Scientist: The surface this binder covers is a patch of strands and loops, edged by helix, on a PD(D/E)XK endonuclease domain-containing protein from Gammaproteobacteria. The binder is an 89-residue minibinder.

The target sequence: MDNKTIGDAGEYFVAYNLSRRGLSAVLMNAGTKGVDILVTDDGKSVASLQVKSSQGKSQPRQWMVGKKPPNPSDNFFYVFCNIWVDTEREPEVFIVPSIVVKETVDWDSKIPLFKIKPEQEEDFFNNWQSILCLFPRV

The starting binder: GKSPIEKFYELWAKSDDSDIIAAVAYFDALMAIANGDEDGGYYAFDDEDARKYLTLDKAKKMFKKLAKKFPKHAKLFKELAAELAKALQ

Predicted complex (target, then binder):
Amino acid sequence: MDNKTIGDAGEYFVAYNLSRRGLSAVLMNAGTKGVDILVTDDGKSVASLQVKSSQGKSQPRQWMVGKKPPNPSDNFFYVFCNIWVDTEREPEVFIVPSIVVKETVDWDSKIPLFKIKPEQEEDFFNNWQSILCLFPRV
Amino acid sequence: GKSPIEKFYELWAKSDDSDIIAAVAYFDALMAIANGDEDGGYYAFDDEDARKYLTLDKAKKMFKKLAKKFPKHAKLFKELAAELAKALQ
């Protein structure tokens, strides 16, 4: 399984879910640092997403988040995806505010990872509303 | 009884320790490599510096450090290193 293909699948799934909810999702070029998707409604509101994907199985829910902490913002989210390669099951998606990622991850680790504990899954799972609330017309 | 791998994931679920979190990522990647997944499985290790640690030798050293940090789980970490050594033969 190619890492680029898994990453693309996650971004396409997230863009699909935003579009079906009435938002414009612009996939950014590879040279755009720290933002994979720019989200807008009609130019009045903007949100930025960083999408992190892994191959889903019965494995722990954690993702690599890069070496440096983000500059958090109320309109910047991480979207964590598990892409099921062995079944027709839809990807799992967890939408997490950037401040939560910044404050939770050990940025001194050699591989900084964001972990979702089992008791936190409902806080983030399919929480598209946390993005949508920034776009009151939609 | 529960396997060493099942015990490891139970420990992961309860822990906020970044060394345990990282150890699970490296263990899963190495087990995937042992099963023929050249990319190291589920975590899409796309950081070249992190990939340098995807070796049996580095994993053994990592589990040794974990055993010192968490003596209560030292037997488990020794068993996990042995599982990797067996899988990577």
């Amino acid at each position: 399984m190619d890492n680029k293909t898994i990453g693309d699948a996650g971004e396409y799934f997230v863009a699909y879910n935003l579009s079906r909810r009435g938002l414009s999702a612009v996939l950014m070029n590879a040279g755009t640092k720290g933002v994979d998707i720019l989200v807008t409604d009609d130019g009045k509101s903007v949100a930025s997403l960083q999408v992190k994907s892994s191959q889903g199985k019965s494995q722990p829910r954690q993702w690599m988040v890069g070496k440096k902490p983000p500059n958090p913002s109320d309109n910047f989210f991480y979207v964590f995806c598990n892409i099921w390669v062995d079944t027709e099951r839809e990807p799992e998606v967890f939408i997490v505010p950037s401040i939560v990622v910044k404050e939770t991850v050990d940025w001194d680790s050699k591989i900084p990872l964001f972990k979702i504990k089992p008791e936190q899954e409902e806080d983030f799972f399919n929480n598209w509303q946390s993005i949508l609330c920034l776009f009151p017309r939609v | 009884g529960k396997s060493p791998i099942e015990k490891f994931y139970e420990l992961w679920a309860k822990s906020d320790d970044s060394d345990i979190i990282a150890a699970v990522a490296y263990f899963d990647a190495l087990m995937a490599i042992a099963n023929g997944d050249e990319d190291g499985g589920y975590y899409a290790f796309d950081d070249e510096d992190a990939r340098k640690y995807l070796t049996l030798d580095k994993a053994k050293k990592m589990f040794k450090k974990l055993a010192k940090k968490f003596p209560k789980h030292a037997k488990l970490f020794k068993e996990l290193a042995a599982e990797l050594a067996k899988a990577l033969q």

Colleague: All structures and binding outcomes here are computational estimates, and none has been measured. Each mutant is built on and compared with the incumbent, the best design so far.

Scientist: Is Tyr9→Leu, in the binder's first helix, harmful or helpful to the complex?

Colleague: Very harmful, by prediction. Tyr9 rests against the target's Pro60, and with leucine the binder cannot be placed reliably. Aromatic rings pair well with proline, so the smaller side chain may give too little support in this design. The start remains the incumbent.

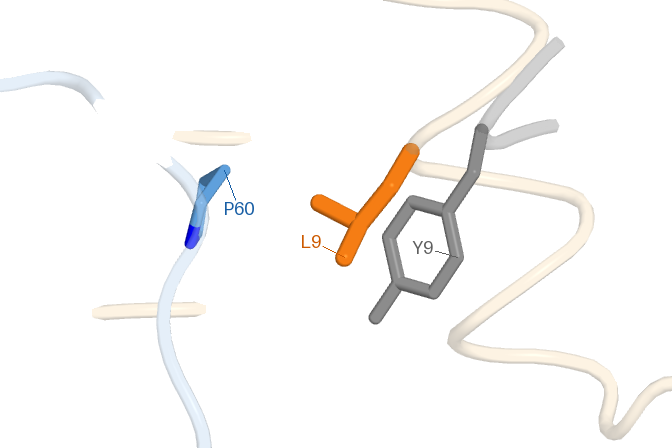
Tyr9→Leu beside target Pro60, with the old side chain gray, the new one orange and the target blue. The close-ups each come from a single predicted structure, whose polar contacts are dashed; the discussion ignores those that don't recur across predictions.

Scientist: If Asp47→Phe + Asp49→Ser were the only difference from the incumbent, would binding remain the same?

Colleague: No, it is predicted to fall sharply. Both loop aspartates form salt bridges with the target's Lys67, and the mutant has no dependable binding pose. Losing those charges is a plausible cause, though the two mutations' effects cannot be separated.

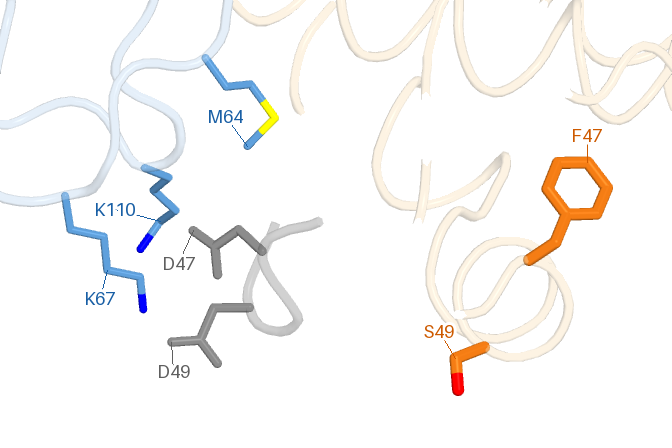
Asp47→Phe + Asp49→Ser laid onto the earlier design's pose, with target Met64, Lys67 and Lys110.

Scientist: Does Leu88→Phe represent an improvement in binding?

Colleague: Yes, a predicted improvement, and this mutant becomes the incumbent. Position 88 lies in the fifth helix, where neither side chain keeps hold of the target, so the contacts don't explain the gain.

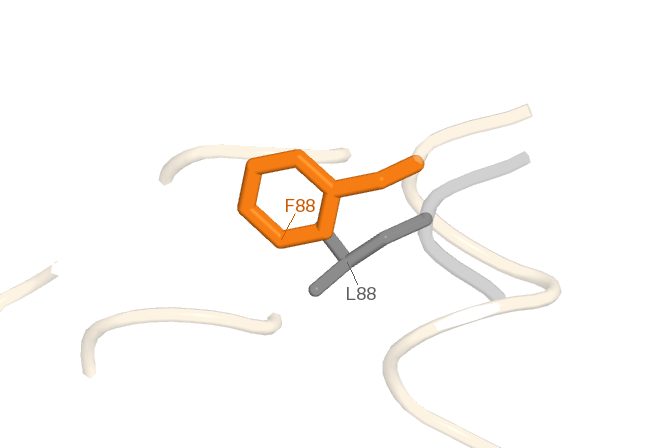
Leu88→Phe, with no target residue close enough to draw.

Scientist: Can you tell me how binding shifts, if at all, with Asp16→Lys?

Colleague: It shifts far downward in the predictions. Asp16, in the loop after the first helix, pairs with the target's Lys117. With lysine there, the binder's placement becomes uncertain, probably because two positive charges now face each other.

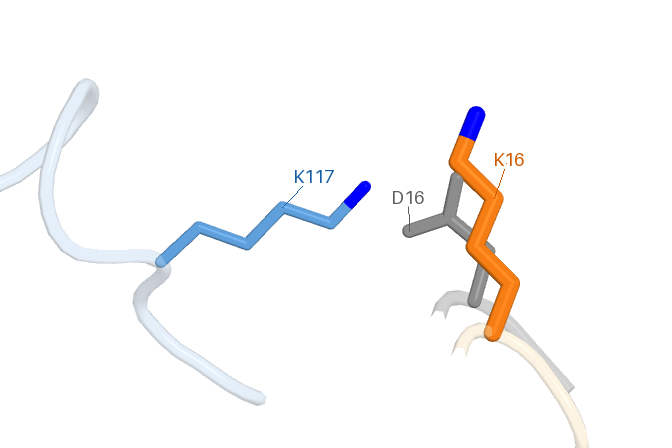
Asp16→Lys beside target Lys117.

Scientist: Suppose Phe45→Tyr were present. Would this be a poorer binder?

Colleague: Yes, it is expected to be poorer. Phe45 reaches from a loop to the target's Met64 and Ile111, while tyrosine keeps only Ile111. The binder's Asp49 also loses its salt bridge to target Lys67, and its Ala50 loses touch with Ile111. The added hydroxyl may suit this greasy patch poorly.

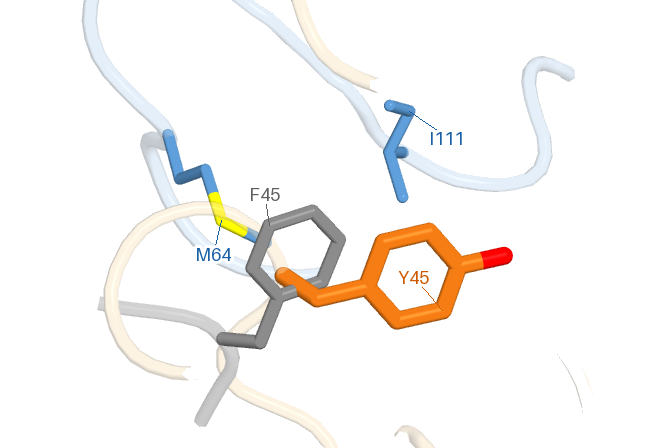
Phe45→Tyr with target Met64 and Ile111.

Scientist: What's the effect of Ile5→Arg on binding?

Colleague: Positive, as computed, so Arg5 joins Phe88 in the incumbent. Neither residue at this first-helix position contacts the target consistently in this comparison. Elsewhere, binder Tyr43 gains contact with target Ser54, while binder Ala50 loses target Ile111. Arginine may favor a slightly different seating, but the cause is unclear.

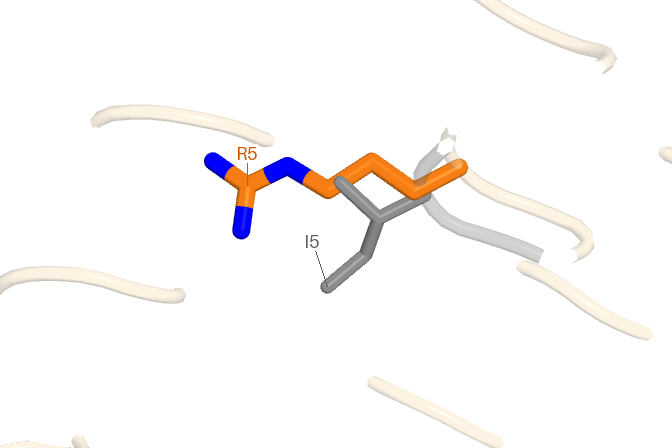
Ile5→Arg, with no target residue near enough to show.

Scientist: Is Ile21→Gln harmful or helpful?

Colleague: Neither; it is predicted to be roughly neutral, and Ile21 stays. In the second helix, glutamine preserves the backbone hydrogen bond to the target's Gln62 and the packing against Lys115, but gives up Leu113. A backbone bond needs no particular side chain, which may explain the tolerance.

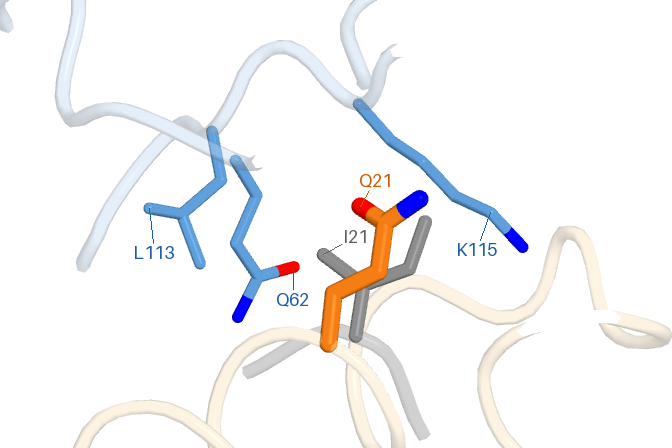
Ile21→Gln with target Gln62, Leu113 and Lys115.

Scientist: If Tyr9→Leu + Tyr26→Leu were the only difference from the incumbent, would binding remain the same?

Colleague: No, predicted binding increases, and both mutations carry forward. Tyr9 now touches the target's Gln59 and Pro60, and Leu9 keeps only Pro60. In the second helix, Leu26 meets target Ile111 as tyrosine does. Binder Ala25 gains target Leu113, while the binder's Ala13, Asp39 and Asp47 lose their respective links to target Lys115, Met1 and Lys67.

Tyr9→Leu alone fares badly in the starting design, so context seems to matter. Leu26, Arg5 or Phe88 could each make the difference, and no mutant settles which.

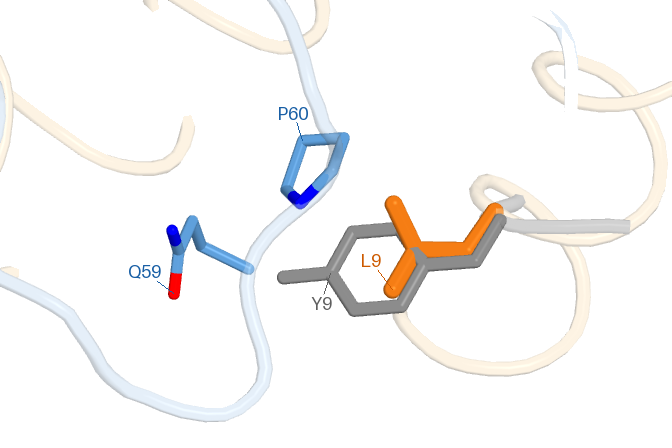
Tyr9→Leu with target Gln59 and Pro60.

Scientist: Does Ser15→Phe + Gly41→Asn represent an improvement?

Colleague: No, a large predicted regression. Ser15, in a loop, and Gly41, in the third helix, make backbone hydrogen bonds to the target's Lys115 and Gln55 respectively. The mutant yields no trustworthy pose. Larger side chains may obstruct these close approaches, though either mutation could be responsible.

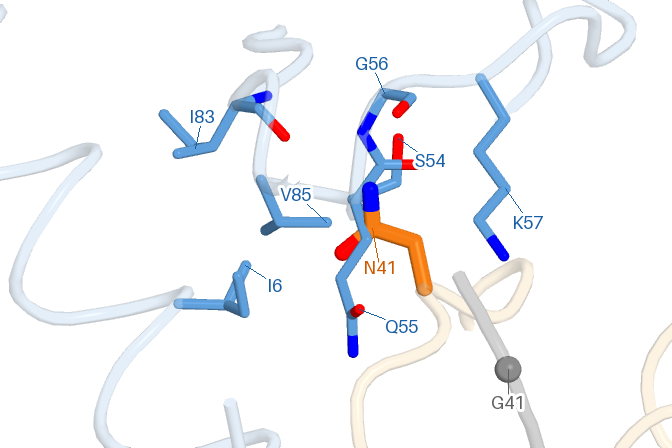
Gly41→Asn laid onto the earlier design's pose, with target residues including Ser54, Gln55, Gly56 and Lys57.

Scientist: How does binding shift, if at all, with Trp12→Gln?

Colleague: Modelled binding shifts steeply downward. From the first helix, Trp12 lies against the target's Pro60, Arg61, Gln62 and Lys115, hydrogen bonding to Gln62 and, through the backbone, to Lys115. With glutamine, no convincing arrangement emerges. It can form hydrogen bonds, but presumably cannot replace the broad ring surface.

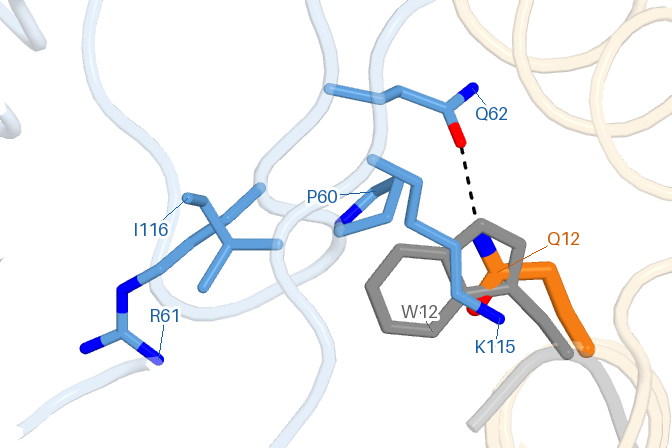
Trp12→Gln with target Pro60, Arg61, Gln62, Lys115 and Ile116.

Scientist: Suppose Asp16→Tyr were present. Would the binder be poorer?

Colleague: Yes, poorer by prediction. Tyrosine trades the salt bridge with the target's Lys117 for packing against Lys115 and Lys117, and binder Ala13 loses target Pro118. Together with the lysine mutant, this suggests that the position prefers a negative charge, for which packing only partly compensates.

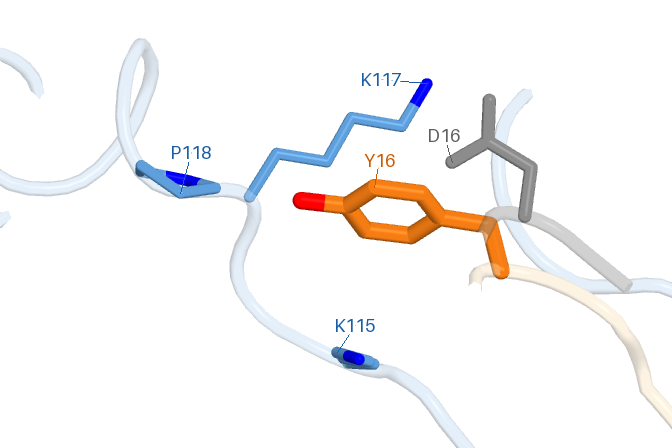
Asp16→Tyr with target Lys115, Lys117 and Pro118.

Scientist: What's the effect of Ala44→Val + Asp47→Pro?

Colleague: Negative, and strongly so in the predictions. Valine, in the third helix, retains alanine's contact with the target's Asn3. Asp47 by now only grazes target Lys67, and proline has no lasting contact. The binder shifts position, and its Ala13 and Ala25 lose target Pro118 and Leu113. Either valine's branching or proline's rigidity might distort this stretch.

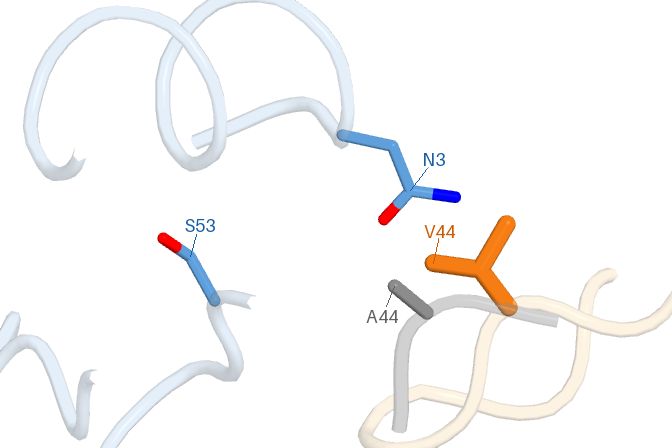
Ala44→Val with target Asn3 and Ser53.

Scientist: Is Ser18→Met harmful or helpful to the complex?

Colleague: It is computed to be very harmful. Ser18, in the second helix, touches the target's Asp106 and hydrogen bonds to it. Methionine keeps the touch but loses the bond, and a regained salt bridge from binder Asp49 to target Lys67 doesn't rescue it. A small hydroxyl probably suits that carboxylate better than a long nonpolar chain.

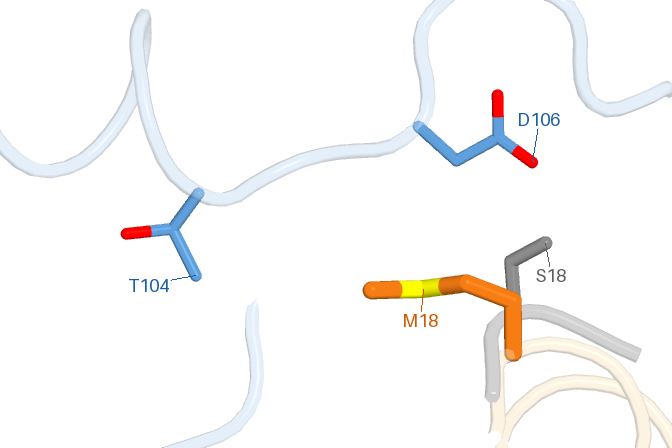
Ser18→Met with target Thr104 and Asp106.

Scientist: With Ala44→Ser as the only difference, would binding remain the same?

Colleague: No, it is expected to decrease. Serine keeps alanine's packing against the target's Asn3 and adds a hydrogen bond to it. Binder Tyr43 gains target Leu113, while binder Ala13 loses target Pro118. These contacts don't readily explain the decline; perhaps the new bond fails to repay the cost of taking a hydroxyl out of water.

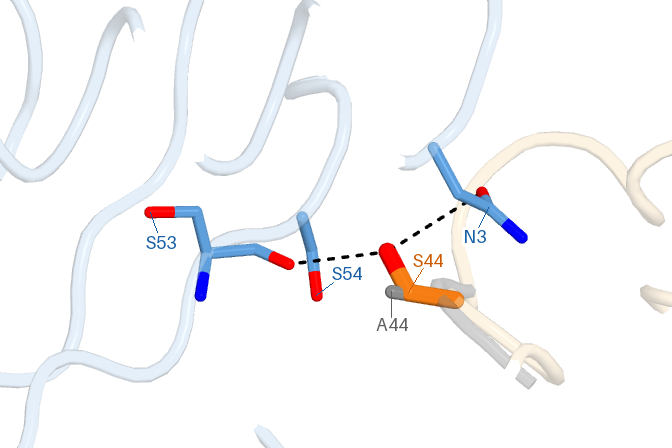
Ala44→Ser with target Asn3, Ser53 and Ser54.

Scientist: Does Lys58→Phe represent an improvement?

Colleague: Yes, modelled binding improves, making this the new incumbent. Lys58, in the fourth helix, has no regular partner on the target, whereas phenylalanine lies against the target's Lys110. Binder Asp49 also gains packing with target Lys67, though binder Ala13 loses target Pro118. The ring may benefit from Lys110's hydrocarbon stem, and removing a nearby positive charge may help too.

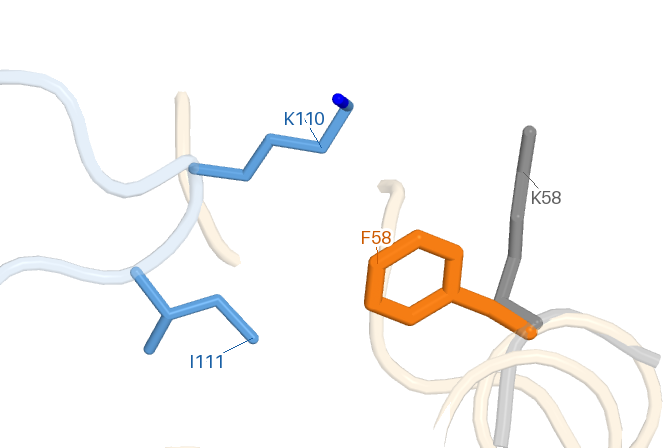
Lys58→Phe with target Lys110 and Ile111.

Scientist: Can you tell me how binding shifts, if at all, with Ala25→Ile + Asp39→Asn?

Colleague: Far downward, by prediction. In the second helix, isoleucine touches the target's Leu113 just as alanine does. In the third, Asp39 brushes target Met1 and Asn3, but asparagine holds neither. Binder Tyr43 also loses its hydrogen bond to the backbone of target Ser53. Crowding at position 25 or lost charge at 39 could be responsible.

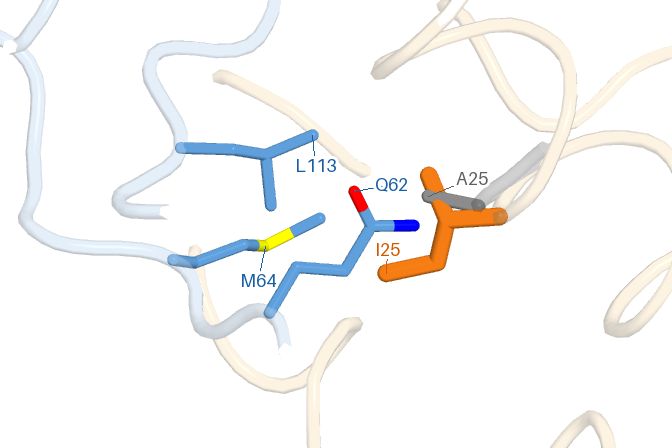
Ala25→Ile with target Gln62, Met64 and Leu113.

Scientist: Suppose Trp12→Phe + Phe58→Glu were present. Would this be a poorer binder?

Colleague: Yes, a much poorer one, as modelled. Phe12 keeps most of tryptophan's contacts but loses the target's Arg61 and the hydrogen bond to Gln62, having no ring nitrogen to donate one. Glu58 only skims target Lys110, despite their opposite charges. Both losses may contribute.

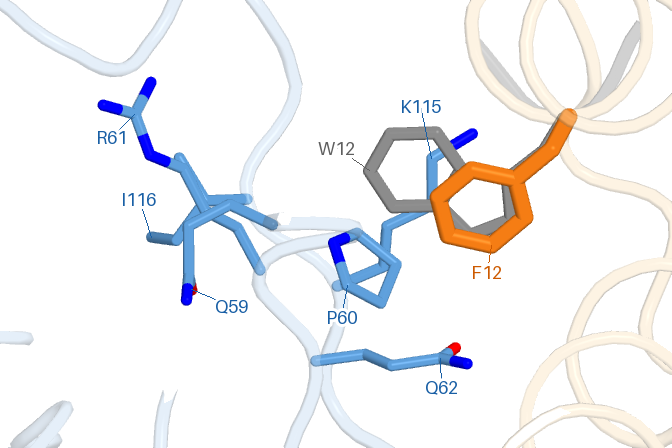
Trp12→Phe with target residues including Pro60, Arg61, Gln62 and Lys115.

Scientist: Which design comes out best overall?

Colleague: The one carrying Ile5→Arg + Tyr9→Leu + Tyr26→Leu + Lys58→Phe + Leu88→Phe. It is predicted to bind far better than the start, with a confidently modelled interface in which its Arg5 hydrogen bonds to the backbone of target Gln59.

Its sequence: GKSPREKFLELWAKSDDSDIIAAVALFDALMAIANGDEDGGYYAFDDEDARKYLTLDFAKKMFKKLAKKFPKHAKLFKELAAELAKAFQ

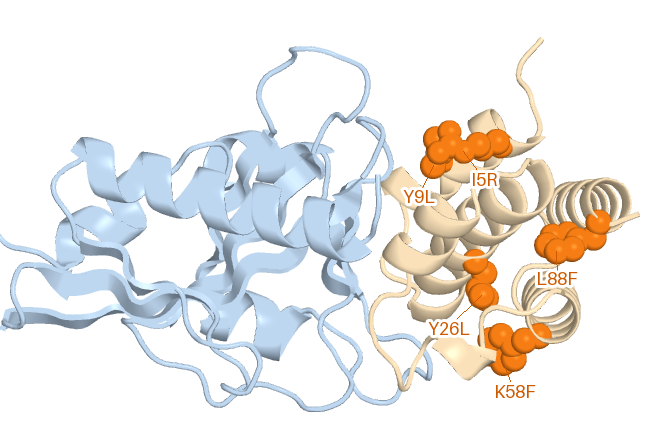
The whole final complex, with the target pale blue, the binder pale orange and side chains that differ from the start as orange spheres.

Scientist: So what does this target want from a binder?

Colleague: The predictions favor tryptophan at binder position 12, spanning the target's Pro60 to Gln62 and Lys115. Nearby, they favor matched polar partners: an acid at 16 for target Lys117, and a small hydrogen bond donor at 18 for target Asp106.

They also favor nonpolar cover for the target's Met64, Ile111 and Leu113, supplied by binder residues including Phe45, Leu26 and Ala25, though position 21 tolerates glutamine. Phenylalanine at 58 suits target Lys110, and binder Tyr43 sits against target Asn3, Ile6, Ser53 and Ser54, although no mutant tests it. Arg5 and Phe88 are favored for less evident reasons, and Leu9 only in the company of other mutations.

They disfavor a positive charge or aromatic ring at 16, glutamine at 12, methionine at 18, and added hydroxyls at 44 or 45. More tentatively, since the evidence comes from paired mutations, they favor keeping positions 15, 25, 41 and 44 small and retaining the acidic loop residues that face the target's Lys67.